Designing a nanobody against Neorickettsia DnaK suppressor protein

Target, DnaK suppressor protein from Neorickettsia (possibly one domain of it): MAFFFFYPMSSDDIKNAEYMGERMLAYFHEKLIGLRNAIVNQGKVVKDVLSKCANSYEADDIIMSAQKRNSLLSEIDEALERMEQGVYGYCEETGDEIGFGRLDLEPTARYCVDVQERLDKKNRFLRSPGSVNSEEG

Starting nanobody, numbered sequentially rather than by an antibody scheme: QVQLVESGGGLVQAGGSLRLSCAASGSTFNILVMGWYRQAPGKERELVAAIYLGISLTYYADSVKGRFTISRDNAKNTVYLQMNSLKPEDTAVYYCAAREVFDEDVYWGQGTQVTVSS

Structure prediction before any mutation:
Amino acid sequence: MAFFFFYPMSSDDIKNAEYMGERMLAYFHEKLIGLRNAIVNQGKVVKDVLSKCANSYEADDIIMSAQKRNSLLSEIDEALERMEQGVYGYCEETGDEIGFGRLDLEPTARYCVDVQERLDKKNRFLRSPGSVNSEEG
Amino acid sequence: QVQLVESGGGLVQAGGSLRLSCAASGSTFNILVMGWYRQAPGKERELVAAIYLGISLTYYADSVKGRFTISRDNAKNTVYLQMNSLKPEDTAVYYCAAREVFDEDVYWGQGTQVTVSS
Repeated sequence: MAFFFFYPMSSDDIKNAEYMGERMLAYFHEKLIGLRNAIVNQGKVVKDVLSKCANSYEADDIIMSAQKRNSLLSEIDEALERMEQGVYGYCEETGDEIGFGRLDLEPTARYCVDVQERLDKKNRFLRSPGSVNSEEG
Repeated sequence: QVQLVESGGGLVQAGGSLRLSCAASGSTFNILVMGWYRQAPGKERELVAAIYLGISLTYYADSVKGRFTISRDNAKNTVYLQMNSLKPEDTAVYYCAAREVFDEDVYWGQGTQVTVSS
């Protein structure tokens, strides 16, 4: 228990730990902070590039990348907030465990895989006139 | 490139209190967790308390629970160890420690002596 504070844990060390116990929360907290810090550092570089853009096409691509980065930062901050509220790792729709494996790949996930797939299909429906989609999010 | 500087150690009577401070400087952006180890003569170094710098997750060794409190001042990159109800067995060199995100190496301070007389 004490050693995980000053010693990074691999996914093999953690996958069988108590679900969202102190060890598993510390593992995902480190992962989320690492992602957040990488994105913040990227934002500093992008800000300098934007000041040098000569045409609107280049600026539009860079602005869209910045908007995506800000969206990712928001998702990370919301995941960290769920940790503080004690609900991280549980599906917001069903209450079931999202699962270590899914969170290890997508640490900002809010839903179990099947719920997320239903929501994704609903979003694609909004762009395809005449398409029939029987699933609900 | 993280430097840790401890202060606040000294001699105190049993039942007394001391407050240790550890200031972090340099490239502190990636510090994930800070804390305190101690080592008494002839004993192994042990983790006393730790605090994550981003969520409400702390650790205390069983021997100090209820007597010691770890806290931080985000504005100053400083971590404190409030030591109350001190006992002779708390006598040790106390070392501040820090770890960066995904780093296997631990940064150490120089240590500060705490001596509790009976």

Every structure and binding outcome here is a computed prediction, and nothing has been measured.

1. The starting nanobody is the first reference. In its CDR2, Tyr52 touches target Phe5, Ala26 and His29, and Ile55 touches target His29 and Glu84. Does Y52L with I55K leave predicted binding unchanged? Result: No, it drops sharply, and the reference stays. The variant cannot be placed reliably on the target. Losing a ring beside Phe5 or adding a charge may be responsible.

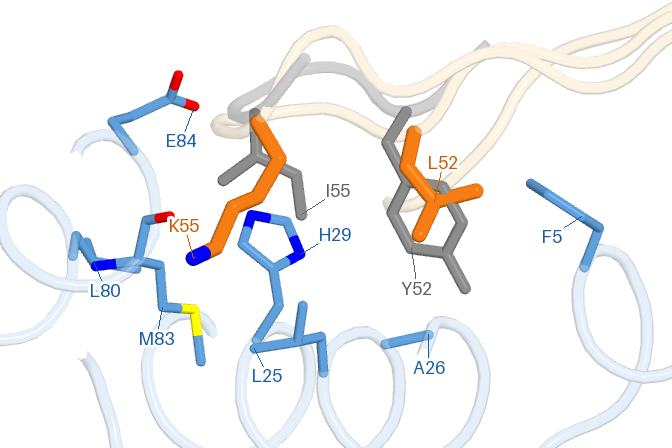
Y52L and I55K laid onto the earlier pose near target Phe5, His29 and Glu84, with old side chains gray, new ones orange and target residues blue. Throughout, dashed lines are the polar contacts of just the one model drawn; the text counts only contacts that most of the models share.

2. In CDR3, Val101 grazes target Glu30, Ile33, Gly34 and Asn37, while Asp103 grazes target Pro8. Describe the change in predicted affinity from V101I with D103G. Result: It falls steeply, so neither edit is kept. No dependable pose emerges. Such faint original contacts explain little, though glycine might loosen the loop.

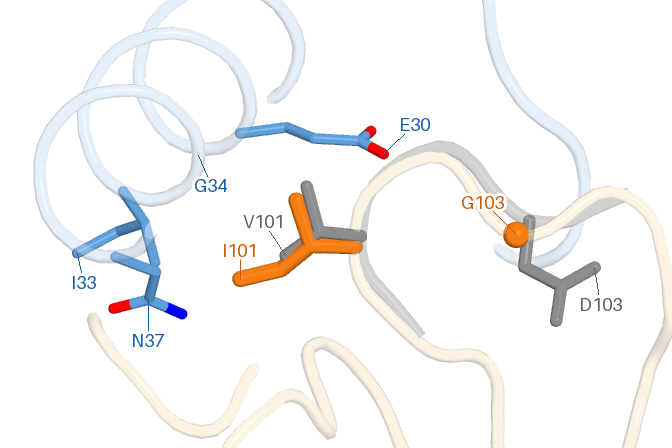
The V101I, D103G variant near target Glu30, Ile33, Gly34 and Asn37.

3. Leu32 in CDR1 rests against target Glu30 and Ile33, and Tyr52 against target Phe5, Ala26 and His29. L32Y with Y52F: keep or toss, on predicted binding? Result: Toss; it worsens. The pose is uncertain, but tyrosine may be too bulky against the target helix.

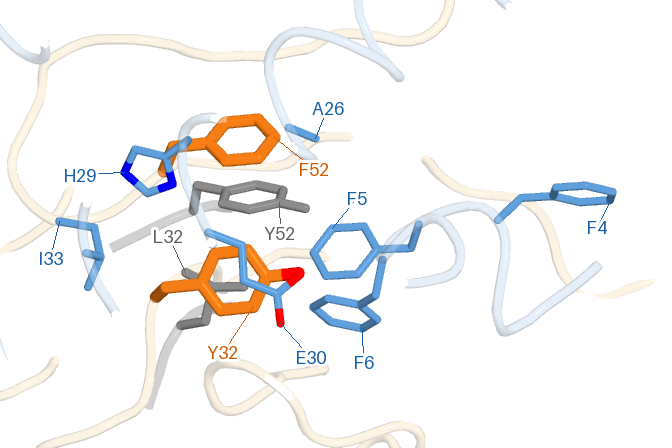
L32Y and Y52F near target Phe5, His29, Glu30 and Ile33.

4. Gly35 in CDR1 brushes target Phe6, Ser56 in CDR2 hydrogen-bonds to target Glu84, and Val101 skims the helix. Give a verdict on G35V, S56G and V101I together: tighter, looser or the same predicted binding? Result: Looser, so the reference stands. No convincing complex is modelled. Valine might crowd Phe6, and glycine removes a hydrogen-bonding hydroxyl.

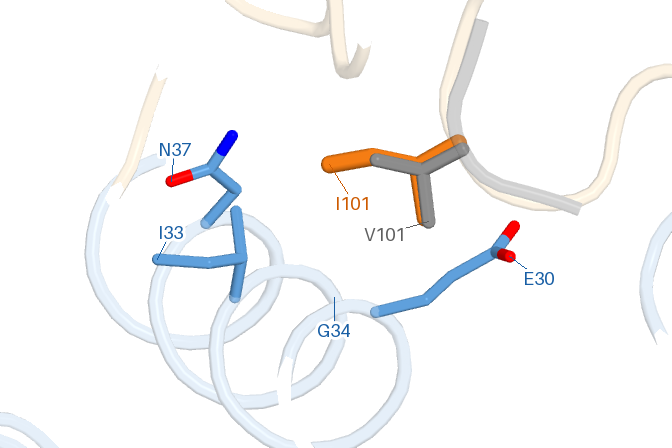
V101I beside target Glu30, Ile33, Gly34 and Asn37.

5. Leu32 contacts target Glu30 and Ile33, and Met34 in CDR1 brushes target Phe6. Phe102 in CDR3 lies against target Glu30 and Lys31, its backbone hydrogen-bonded to Glu30. Is the L32D, M34R, F102N variant predicted to bind more or less avidly than the reference? Result: Far less avidly, and it is dropped. Its placement is unreliable. Aspartate could repel Glu30, and arginine could disrupt the nanobody's core, where position 34 usually points.

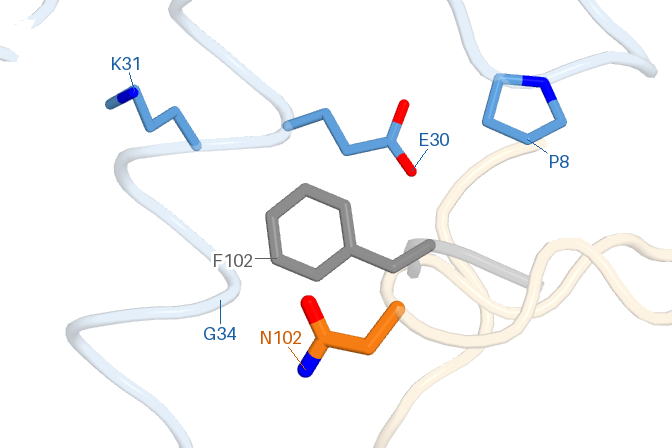
F102N laid onto the earlier pose near target Glu30, Lys31 and Gly34.

6. Leu32 meets target Glu30 and Ile33, and Val106 in CDR3 meets target Phe6. Does L32Y with V106W leave predicted binding unchanged? Result: No, it declines greatly, and the reference remains. There is no trustworthy pose. Both edits add large rings where there may be room only for smaller side chains.

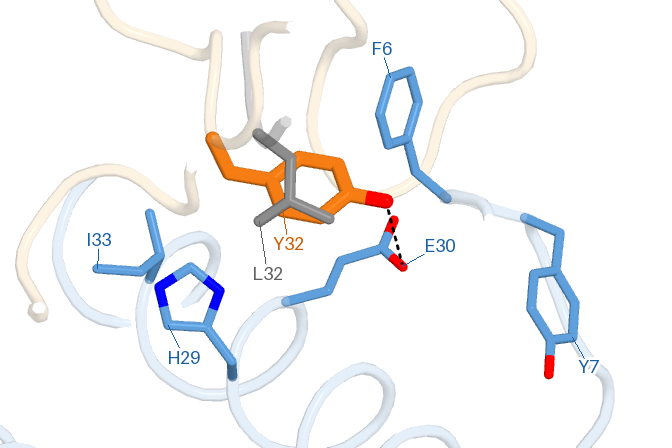
L32Y near target His29, Glu30 and Ile33.

7. Leu32 touches target Glu30 and Ile33, and Phe102 touches target Glu30 and Lys31. Describe the change in predicted affinity from L32I with F102N. Result: It rises, making this the new reference. Ile32 keeps both contacts and adds target His29. Asn102 gives up the ring's packing but retains the backbone hydrogen bond to Glu30, while binder Ser56 loses its bond to target Glu84. Isoleucine may fit the helix better, and asparagine may suit the charged surroundings, but their shares cannot be separated.

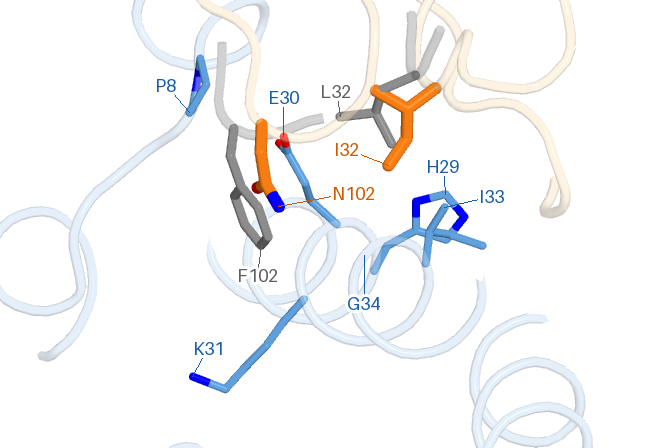
L32I and F102N near target His29, Glu30, Lys31 and Ile33.

8. Asn30 in CDR1 hydrogen-bonds to target Asn37, and Ile32 touches target His29, Glu30 and Ile33. Tyr52 now bonds to the backbone of target Phe5 and contacts that residue and Ala26. N30D, I32D and Y52E: keep or toss, on predicted binding? Result: Toss; it worsens greatly. The model finds no firm placement. Added acids probably suit neither the nonpolar contacts nor nearby target Glu22 and Glu30.

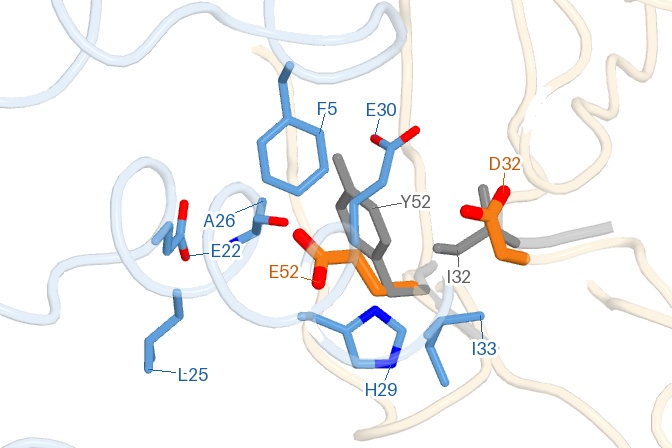
I32D and Y52E laid onto the earlier pose near target Phe5, Glu22, Glu30 and Ile33.

9. Leu57 in CDR2 contacts target Ala26, and Val101 contacts target Ile33. Give a verdict on L57F with V101H: tighter, looser or the same predicted binding? Result: Much looser, so both are discarded. The pose is unresolved, but rings may fit poorly in place of these aliphatic side chains.

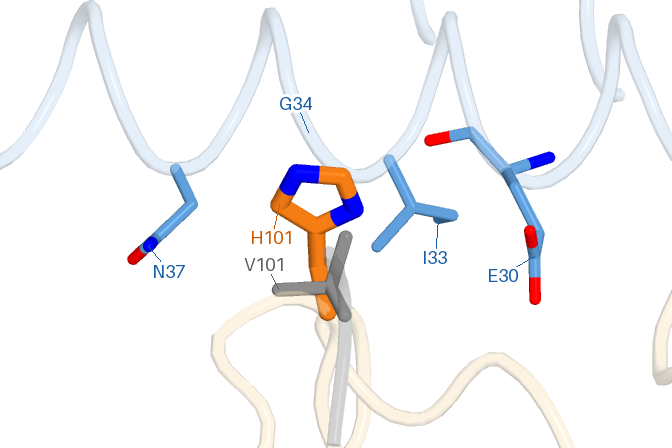
V101H beside target Glu30, Ile33, Gly34 and Asn37.

10. Tyr52 bonds to the backbone of target Phe5 and touches Phe5 and Ala26. Tyr59 in CDR2 also touches Phe5, and Asp103 grazes target Pro8. Is the Y52H, Y59R, D103S variant predicted to bind more or less avidly? Result: Far more avidly, and it becomes the reference. His52 contacts target Phe5 and His29, while Ser103 grazes Pro8 and Glu30. Arg59 lies along target Ala2, Phe3 and Phe5 and forms a salt bridge with target Glu22. Binder Ala50 and Ile55 gain contacts, while Ile32, Ala97 and Val106 lose some. Arginine's long stem and positive tip plausibly suit this aromatic and acidic patch, though no edit is tested alone.

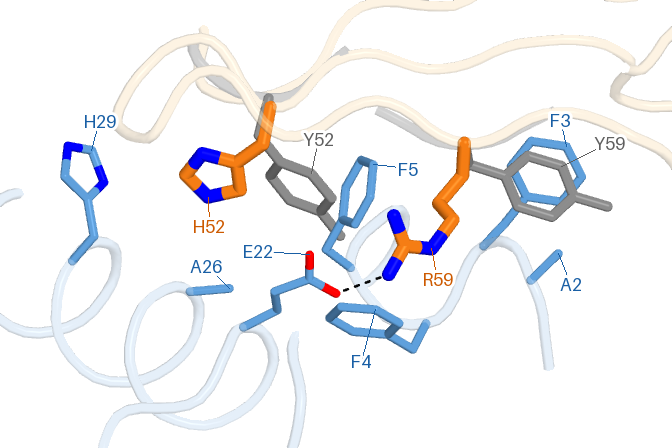
Y52H and Y59R near target Phe3, Phe5, Glu22 and His29, with the old binder laid onto the new pose.

11. Leu57 now touches target Phe4, Phe5 and Glu22, and Ser103 skims target Pro8 and Glu30. Does L57F with S103G leave predicted binding unchanged? Result: No, it goes down, and the reference holds. Phe57 reaches only Glu22, Gly103 grazes only Pro8, and binder Ala61 leaves target Phe3. These losses, or a floppier CDR3, may outweigh new contacts from binder Arg59 and Val106.

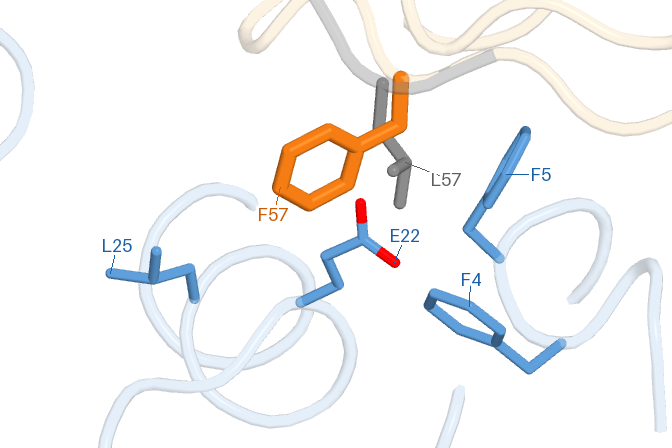
L57F near target Phe4, Phe5 and Glu22.

12. Arg59 pairs with target Glu22 and touches Ala2, Phe3 and Phe5. In CDR3, Glu104 brushes target Tyr7 and Pro8, and Val106 contacts Tyr7. Describe the change in predicted affinity from R59Y, E104P and V106L. Result: It falls, so the set is rejected. Pro104 contacts Tyr7 and Leu106 contacts target Phe6. Tyr59 loses the salt bridge and Phe3, which binder Leu47 and Ala50 also leave. That suggests the arginine matters, though proline could also distort CDR3.

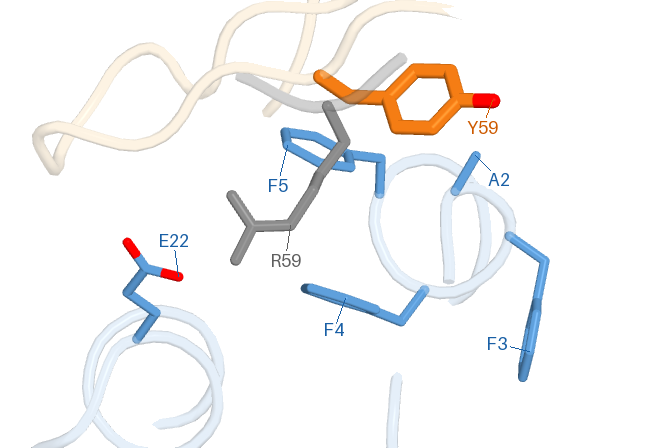
R59Y near target Ala2, Phe3, Phe5 and Glu22.

13. Ile31 in CDR1 has no lasting target contact, and Val106 touches target Tyr7. I31L with V106L: keep or toss, on predicted binding? Result: Keep; it improves, giving a new reference. Leu31 still makes no stable contact, while Leu106 reaches target Phe6. Binder Asn30 settles against target Asn37 and Ile32 regains target Ile33, though Ile32 and Ile55 leave target His29. Leucine's extra reach may help, but an indirect effect of Leu31 is possible.

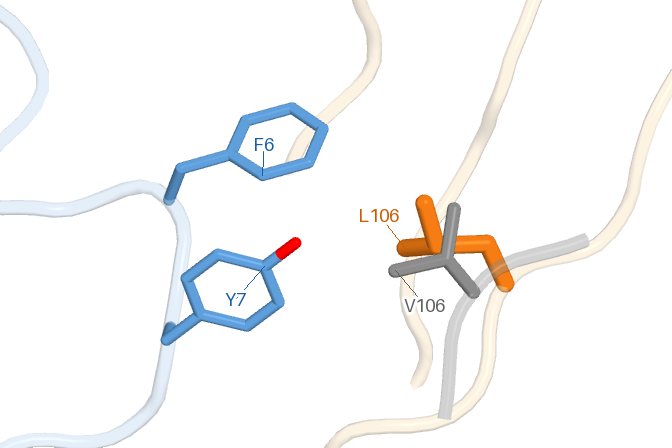
V106L beside target Phe6 and Tyr7.

14. Asn30 touches and hydrogen-bonds to target Asn37, and the backbone of Asn102 bonds to target Glu30. Give a verdict on N30G with N102F: tighter, looser or the same predicted binding? Result: Much looser, so the reference is retained. Gly30 merely grazes target Ile33 and Asn37, and binder Tyr37 leaves target Phe6. Phe102 keeps the backbone bond and adds packing against target Glu30 and Gly34, which apparently cannot offset the losses.

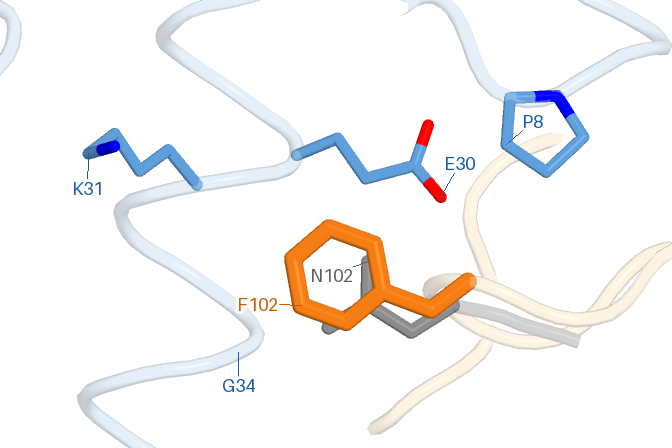
N102F near target Glu30, Lys31 and Gly34.

15. Gly35 brushes target Phe6, and Leu57 touches target Phe4, Phe5 and Glu22. Arg59 contacts target Ala2, Phe3 and Phe5 and pairs with Glu22. Is the G35T, L57W, R59I variant predicted to bind more or less avidly? Result: Far less avidly, and it is set aside. Trp57 keeps its contacts and hydrogen-bonds to Glu22, but Thr35 has no lasting contact and Ile59 loses the salt bridge and Phe3. Binder Leu47 and Ala50 also leave Phe3, and Val33 leaves Phe6. The echo of step 12 points to Arg59 without isolating it.

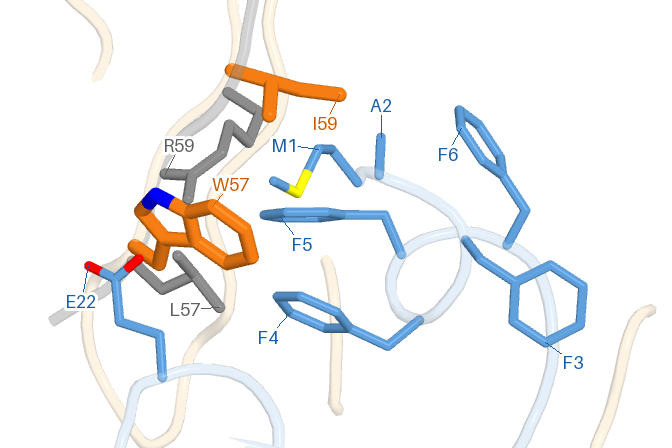
L57W and R59I near target Phe3, Phe4, Phe5 and Glu22.

The best design comes from step 13 and carries I31L, L32I, Y52H, Y59R, F102N, D103S and V106L. Its interface is modelled confidently, and it is predicted to bind far better than the start.

Final sequence: QVQLVESGGGLVQAGGSLRLSCAASGSTFNLIVMGWYRQAPGKERELVAAIHLGISLTRYADSVKGRFTISRDNAKNTVYLQMNSLKPEDTAVYYCAAREVNSEDLYWGQGTQVTVSS

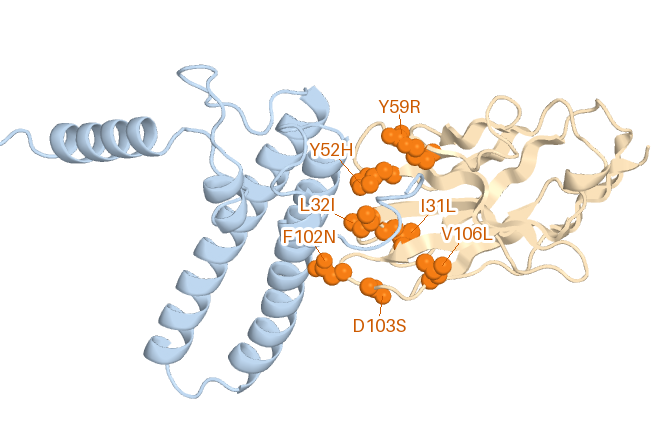
The final complex, with the target pale blue, the binder pale orange and side chains that differ from the start as orange spheres.

The predictions favor a binder that covers the target's aromatic loop, Phe3 to Tyr7, with nonpolar surface from Val33, Tyr37, Leu47, Ala50, Leu57 and Leu106. They favor arginines at binder positions 59 and 99, which lie along that loop and pair with target Glu22 and Glu30 respectively. Along the target helix, they favor binder His52 beside His29, compact aliphatic residues at 32, 55 and 101, Asn30 bonded to Asn37, and Asn102 with its backbone bonded to Glu30.

They disfavor designs that add acids at binder positions 30, 32 or 52, put large rings at 32, 57 or 106, enlarge Gly35, introduce glycine at 30 or 103, or replace Arg59. Because every step combines edits, these preferences for single positions remain inferences.